Q: The site on this target features a tryptophan set in a helix. The target is a DUF4157 domain-containing protein from Ramlibacter, and the binder is a nanobody.

Target sequence: MRIVSTSLLFWADGMTVAPGLVFVHPRVRTDAGLLAHEAVHCRQMREVGLLRFWWFYFTCPAFRLWAEVEAYRVSLRHQPSGVRHFARALAHGYLLRITPAQAESLLRG

Starting nanobody: QVQLVESGGGLVQPGGSLRLSCVASGFTSLIAEFYSMGWFRQAPGKEREGLSRIISFFDGRTSYSDSVKGRFTISRDNAKNTVYLQMNSLKPEDTAVYYCARGISTSLPARDWDYWGQGTQVTVSS

Here is the predicted structure of the unmutated complex.
């Protein structure tokens, strides 16, 4: 996995653009939890296909929810005390129409 | 909370057929179709045995253990969040508790299973 550090990433701490290519903000470039989270997206893109992944990600809220739940479960393993923070990020950051309580249930299950 | 509920078990004569159902419910049903699902069984005094699995909707492939290949068929109805196991030509050796499970990996053949149903008894006897 190649990690590119850039300050131009103003909307997120990290962004996986393709299998094996992750952009991160310099302030979090050594955050093992964030890097593990983005690595999940790398695996998903390898399995689904890059173009198919982005197509479903933008057009199918259920797919987007699945993709981020899997990645945030990895984040939660790295920082078990962060479940509420991750649930809020999941509920509010992805146009999913779910509550933080629903997001927390998905992350714990 | 993930809930997997098996049904359709019972007593059947040798050579008969049964169809098992595994329903995924709760809020996690919104993403259930993206996971691999599998059927397992455990006879008294034996280790749990993997029977069949269906890979996520991305790959749709099915696989079977040699002991049930050709007799059992796994299928999935995503609209009902249900996975089926059609069991034909049943033998007394098929007597066991049958479990459905959800795989940890969504797009790869799952090796680890993180959610299990409570099981349904299948008994094949005269």
């Amino acid at each position: 996995m190649r990690i590119v550090s850039t300050s131009l990433l103003f909307w997120a701490d990290g962004m996986t653009v393709a299998p094996g290519l992750v952009f991160v903000h310099p302030r979090v470039r050594t955050d093992a939890g964030l890097l593990a989270h983005e690595a999940v997206h790398c695996r998903q893109m390898r399995e689904v296909g890059l173009l198919r992944f982005w197509w479903f990600y933008f057009t199918c809220p259920a797919f987007r929810l699945w993709a981020e739940v899997e990645a945030y479960r990895v984040s939660l393993r790295h920082q078990p005390s962060g479940v509420r923070h991750f649930a809020r990020a999941l509920a509010h950051g992805y146009l999913l129409r779910i509550t933080p309580a629903q997001a927390e249930s998905l992350l714990r299950g | 909370q993930v809930q997997l509920v098996e049904s359709g078990g019972g007593l059947v004569q040798p050579g008969g057929s049964l169809r098992l159902s595994c329903v995924a419910s709760g809020f996690t049903s919104l993403i259930a179709e993206f996971y691999s699902m599998g059927w397992f069984r455990q006879a008294p005094g034996k280790e749990r045995e993997g029977l069949s699995r269906i890979i996520s909707f991305f790959d749709g492939r099915t696989s079977y253990s040699d002991s049930v290949k050709g007799r059992f068929t796994i299928s999935r109805d995503n609209a009902k969040n249900t996975v089926y196991l059609q069991m034909n030509s049943l033998k007394p050796e098929d007597t066991a508790v049958y479990y459905c499970a959800r795989g940890i990996s969504t797009s790869l053949p799952a090796r680890d299973w993180d959610y299990w149903g409570q099981g349904t008894q299948v008994t094949v006897s005269s």

How do they meet?

A: Numbering each chain sequentially, without an antibody scheme, that tryptophan is the target's Trp66. Binder Ile31, Phe34 and Tyr35 in CDR1 and Thr106 in CDR3 lie against it. All structures and mutation effects here are inferred from computed models of the interface, not measured.

Q: What does binder Tyr115 to Trp do?

A: In CDR3, Tyr115 rests on target Gly109 and hydrogen-bonds to its backbone. The mutation is predicted to be harmless, though no gain, and is not kept. Trp only grazes target Arg73 and Gly109, suggesting the bond matters little.

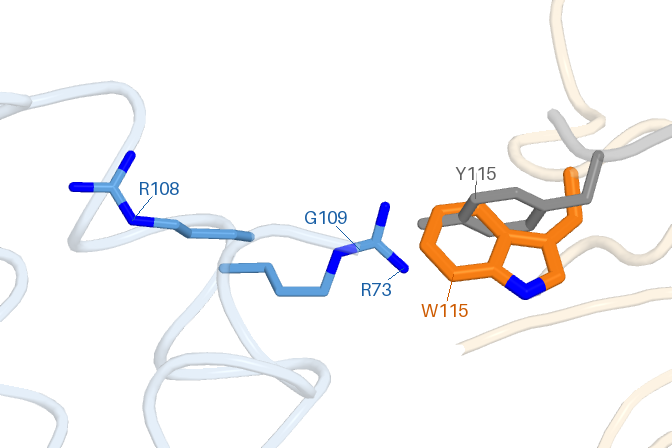
Tyr115 to Trp near target Arg73, Arg108 and Gly109, with the old side chain gray, the new one orange and target residues blue. Each close-up shows one of several predicted models, with close polar atoms joined by dashes; a bond that most other predictions lack is treated as absent in the text.

Q: And Asp59 to Gly?

A: This CDR2 aspartate has no lasting target contact. Predicted affinity rises, and the mutant becomes the working design. Gly makes no contact either, but the pose shifts: binder Arg53 forms a salt bridge with target Glu47, and binder Phe57 meets target Trp66. Binder Ile31 replaces Thr28 against target Leu106, while binder Tyr35 leaves target Trp66 and Glu70. Added flexibility or the lost charge may let the loop resettle.

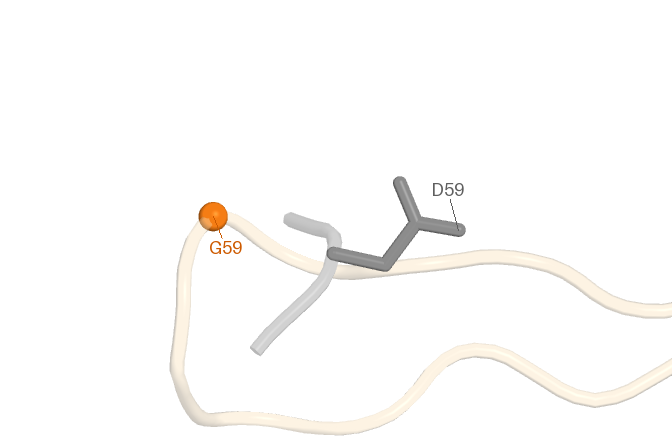
Asp59 to Gly, with no target residue near enough to draw.

Q: What about Ile104 to Leu with Asp112 to Tyr?

A: In CDR3, Ile104 contacts target Trp66, Val69, Glu70 and Arg73, with a backbone hydrogen bond to Trp66, and Asp112 pairs with target Arg77. Predicted affinity falls sharply, so both mutations are dropped. Leu loses the Glu70 contact, and Tyr lies against target Val74 and Arg77 without a salt bridge. Either loss could be responsible.

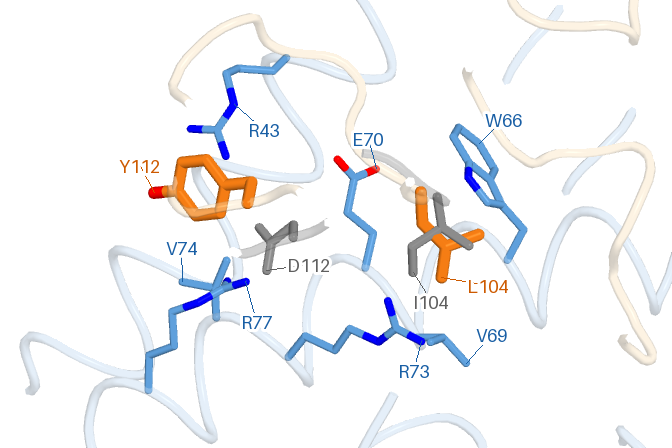
Ile104 to Leu and Asp112 to Tyr, with target residues including Trp66, Glu70 and Arg77.

Q: How does Thr106 to Lys fare?

A: Thr106 sits against target Trp66 and Glu70 and hydrogen-bonds to target Arg43 and Glu70. Lys is predicted to be severely damaging, and Thr stays. No reliable pose emerges, but a long, positive side chain plausibly cannot fit this snug spot beside an arginine.

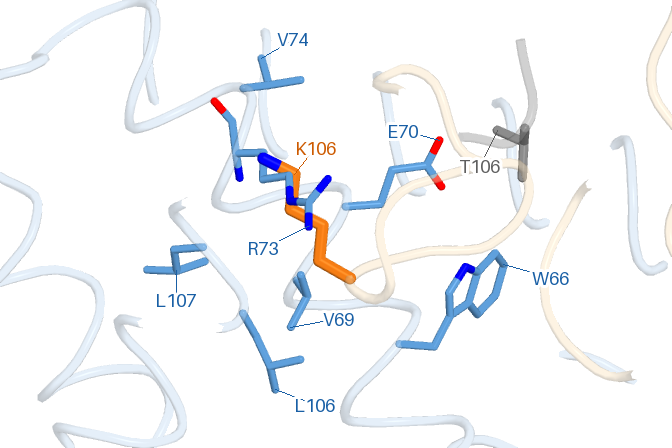
Thr106 to Lys, overlaid on the earlier pose, with target residues including Trp66, Val69, Glu70 and Arg73.

Q: What happens with Arg111 to Glu?

A: Arg111 in CDR3 leans on target Arg77 despite their like charges. Predicted affinity holds about level, so Arg remains. Glu preserves the contact, and removing the repulsion apparently buys little.

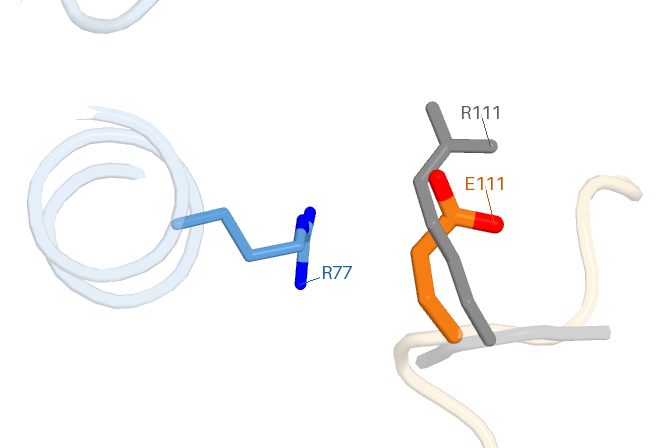
Arg111 to Glu beside target Arg77.

Q: And Arg61 to Tyr?

A: From CDR2, Arg61 makes a salt bridge with target Glu47 and hydrogen-bonds to its backbone. Tyr is predicted to be tolerated but is not adopted. It only brushes Glu47, while binder Phe57 moves from target Trp66 to Phe56 and Phe63, perhaps compensating.

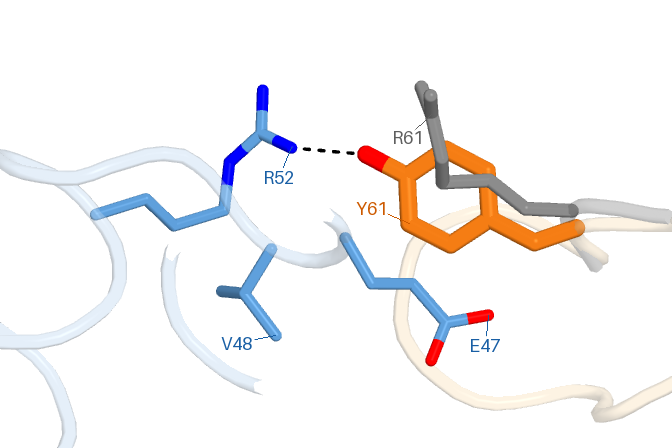
Arg61 to Tyr near target Glu47, Val48 and Arg52.

Q: What of Ser56 to Leu with Thr106 to Ser?

A: Ser56 in CDR2 has no stable contact, while Thr106 bonds to target Arg43 and Glu70. This mutant is expected to bind about equally well, leaving the working design unchanged. Leu stays clear of the target, and Ser retains the hydrogen bonds, so a small hydroxyl side chain seems sufficient at 106.

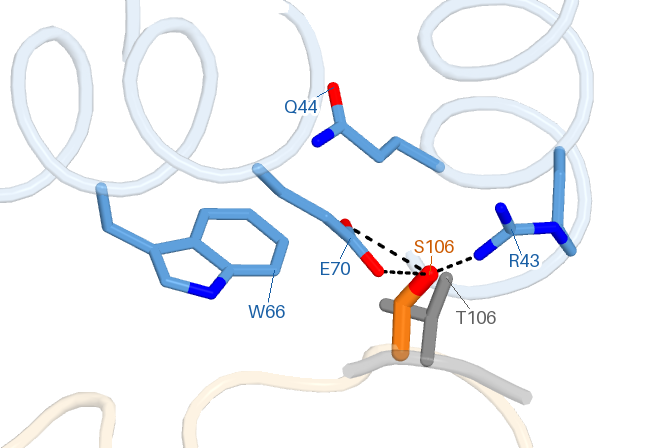
Thr106 to Ser among target Arg43, Gln44, Trp66 and Glu70.

Q: What does Ile31 to His do?

A: Ile31 nestles against target Leu65, Trp66 and Leu106. Predicted affinity hardly moves, and Ile is retained. His has no settled contact, and binder Asp114 leaves target Gly109, but binder Phe34 reaches target Cys60, possibly offsetting the losses.

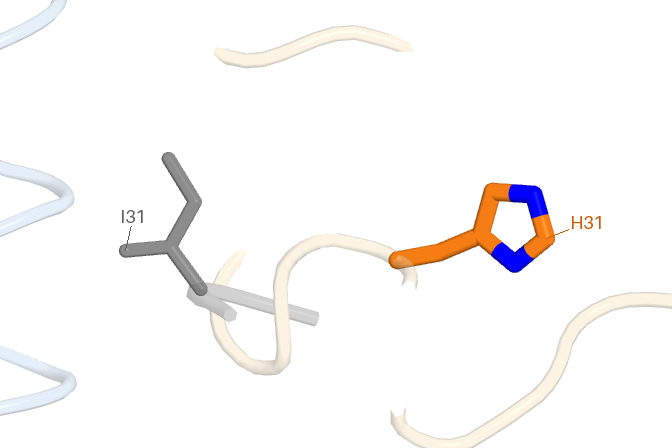
Ile31 to His, with the old binder overlaid on the new pose and no target residue near enough to draw.

Q: And Arg111 to Asn?

A: Arg111 still lies against target Arg77. This mutation is predicted to be harmful and is discarded. The shorter Asn loses the contact that both Arg and Glu make, so reach may matter more than charge here.

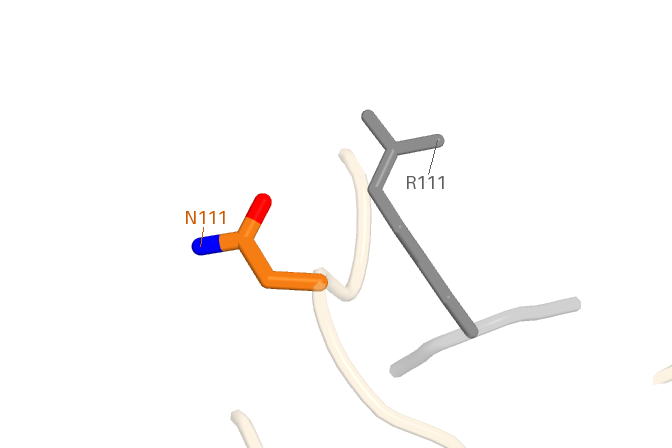
Arg111 to Asn, with the old binder overlaid on the new pose and no target residue in drawing range.

Q: How about Ile55 to Leu?

A: Ile55 in CDR2 has no persistent target contact. The mutant is expected to be a stronger binder and becomes the working design. Leu merely skims target Glu47, which does not explain the gain.

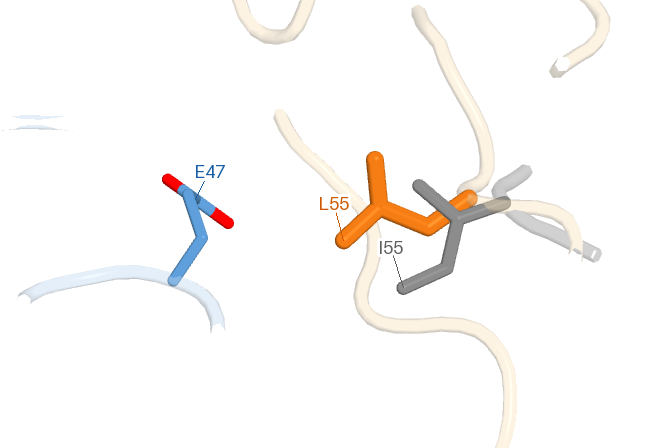
Ile55 to Leu near target Glu47.

Q: What follows from Phe58 to Trp?

A: Phe58 in CDR2 fits against target Val48, Arg52, Phe56 and Phe63. Predicted affinity falls, so Phe stays. Trp loses Val48 while keeping the others, probably because its larger ring sits differently.

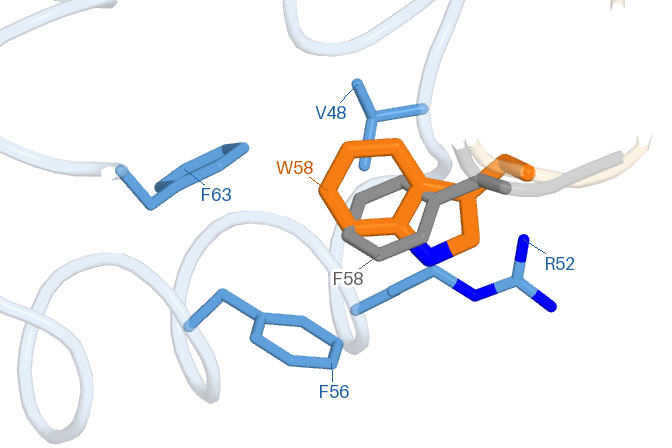
Phe58 to Trp among target Val48, Arg52, Phe56 and Phe63.

Q: And Leu30 to Glu with Ser105 to Gly?

A: Leu30 in CDR1 rests on target Gln102, and Ser105 in CDR3 grazes target Glu70. A weaker binder is expected, and neither mutation is kept. Glu only skirts target Ala62, Leu65, Gln102 and Leu106, Gly still grazes Glu70, and binder Asp112 nears that like-charged glutamate. Charge beside a largely nonpolar patch or a looser CDR3 could be the cost.

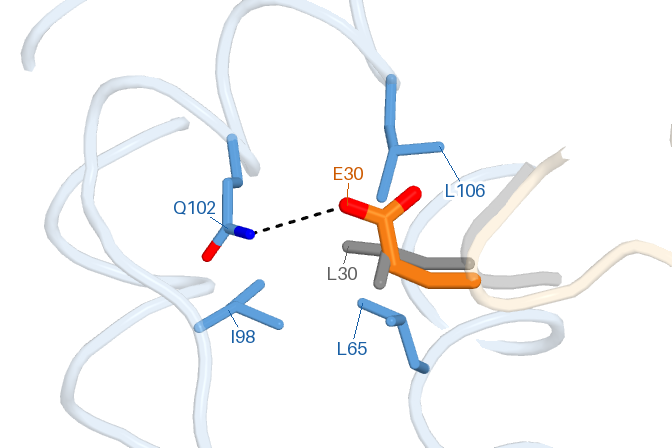
Leu30 to Glu near target Leu65, Ile98, Gln102 and Leu106.

Q: What about Phe58 to Tyr?

A: Phe58 again starts against target Val48, Arg52, Phe56 and Phe63. Tyr is predicted to be damaging and is set aside. Like Trp, it loses Val48, suggesting that this patch suits a plain ring without extra bulk or polarity.

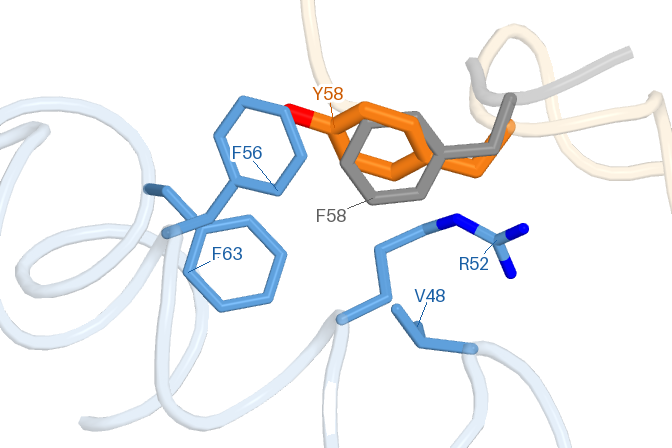
Phe58 to Tyr among target Val48, Arg52, Phe56 and Phe63.

Q: How does Tyr35 to Asp turn out?

A: In the working design, Tyr35 only brushes target Arg73. Asp is predicted to be harmless but is not carried forward. It makes no steady contact. Binder Leu30 gains target Leu65 and binder Phe34 gains a backbone hydrogen bond with target Trp66, while binder Arg61 loses its salt bridge. These shifts may cancel.

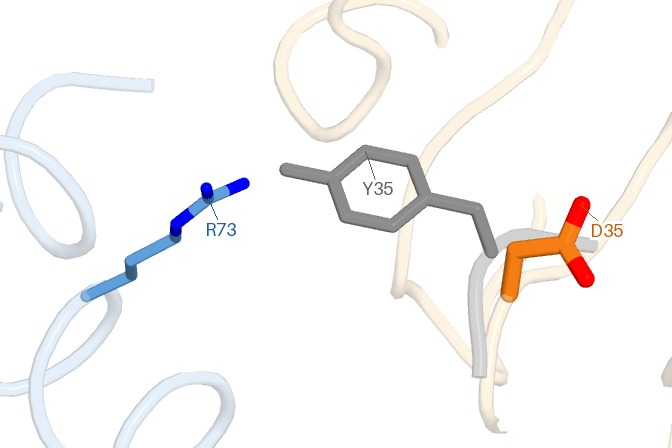
Tyr35 to Asp near target Arg73.

Q: And Ile31 to Leu with Arg61 to Ser?

A: Ile31 touches target Leu65, Trp66 and Leu106, and Arg61 pairs with target Glu47. Together the mutations are predicted to be advantageous, and both enter the working design. Leu keeps the same partners, Ser hydrogen-bonds to Glu47, and binder Phe34 adds target Cys60. The fit may be closer, but neither mutation can be credited alone.

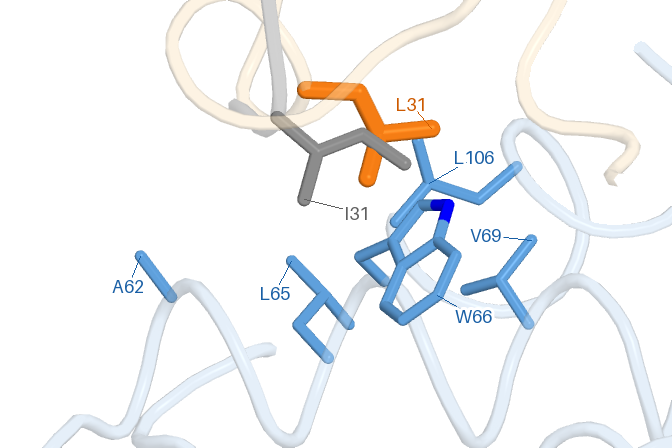
Ile31 to Leu with target Ala62, Leu65, Trp66, Val69 and Leu106.

Q: What about Ser107 to Gly with Arg111 to Glu?

A: In CDR3, Ser107 lies against target Arg43, and Arg111 against target Arg77. Predicted affinity falls, and the working design stands. Glu forms a salt bridge with Arg77, but Gly scarcely reaches target Arg43 and Glu70, and CDR1 contacts rearrange. Since Glu alone is neutral in an earlier working design, suspicion falls on Gly, though it is never tested alone.

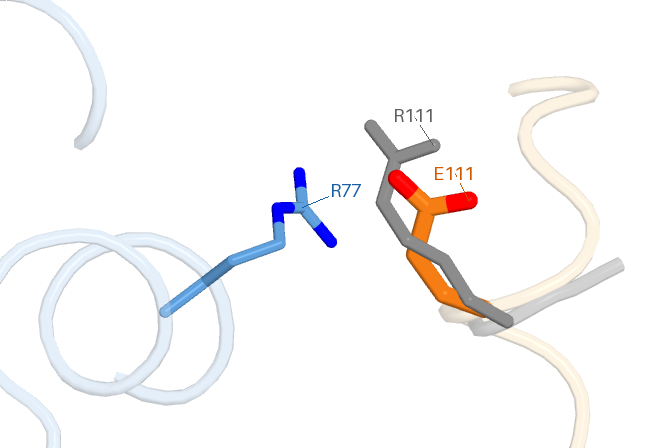
Arg111 to Glu beside target Arg77.

Q: Which design comes out best overall?

A: The one carrying Ile31 to Leu, Ile55 to Leu, Asp59 to Gly and Arg61 to Ser. Its interface is confidently modelled, and it is expected to be a far stronger binder than the start.

Its sequence: QVQLVESGGGLVQPGGSLRLSCVASGFTSLLAEFYSMGWFRQAPGKEREGLSRILSFFGGSTSYSDSVKGRFTISRDNAKNTVYLQMNSLKPEDTAVYYCARGISTSLPARDWDYWGQGTQVTVSS

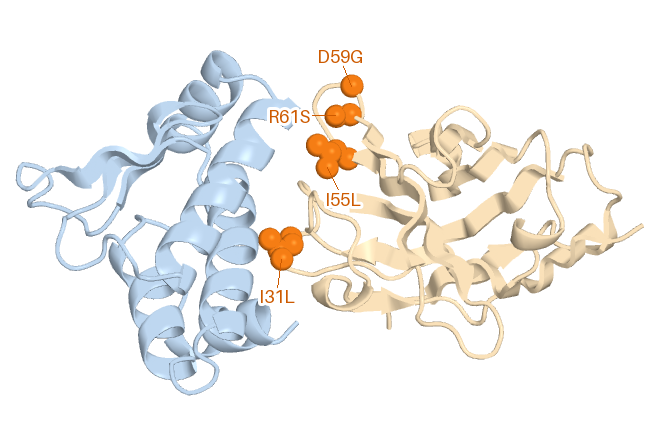
The whole final complex, with the target pale blue, the binder pale orange and side chains that differ from the start as orange spheres.

Q: So what does this target want from a binder?

A: The predictions favor nonpolar side chains around target Trp66, supplied by binder Leu31, Phe34, Phe57 and Ile104, although position 31 also tolerates His. Binder Leu30 covers target Gln102 and Leu106, and Phe at binder position 58 suits the patch around target Val48 and Phe63.

On the polar side, they favor Thr or Ser at binder position 106, bonding to target Arg43 and Glu70, and a side chain at 111 long enough to reach target Arg77. Binder Arg53, Asp112 and Asp114 form salt bridges with target Glu47, Arg77 and Arg73, respectively. In CDR2, Gly59 and Leu55 are favored despite little direct contact.

In the binder, the predictions argue against Lys at 106, Trp or Tyr at 58, and Asn at 111. They also disfavor Leu104 with Tyr112, Glu30 with Gly105, and Gly107 with Glu111, each judged as a pair.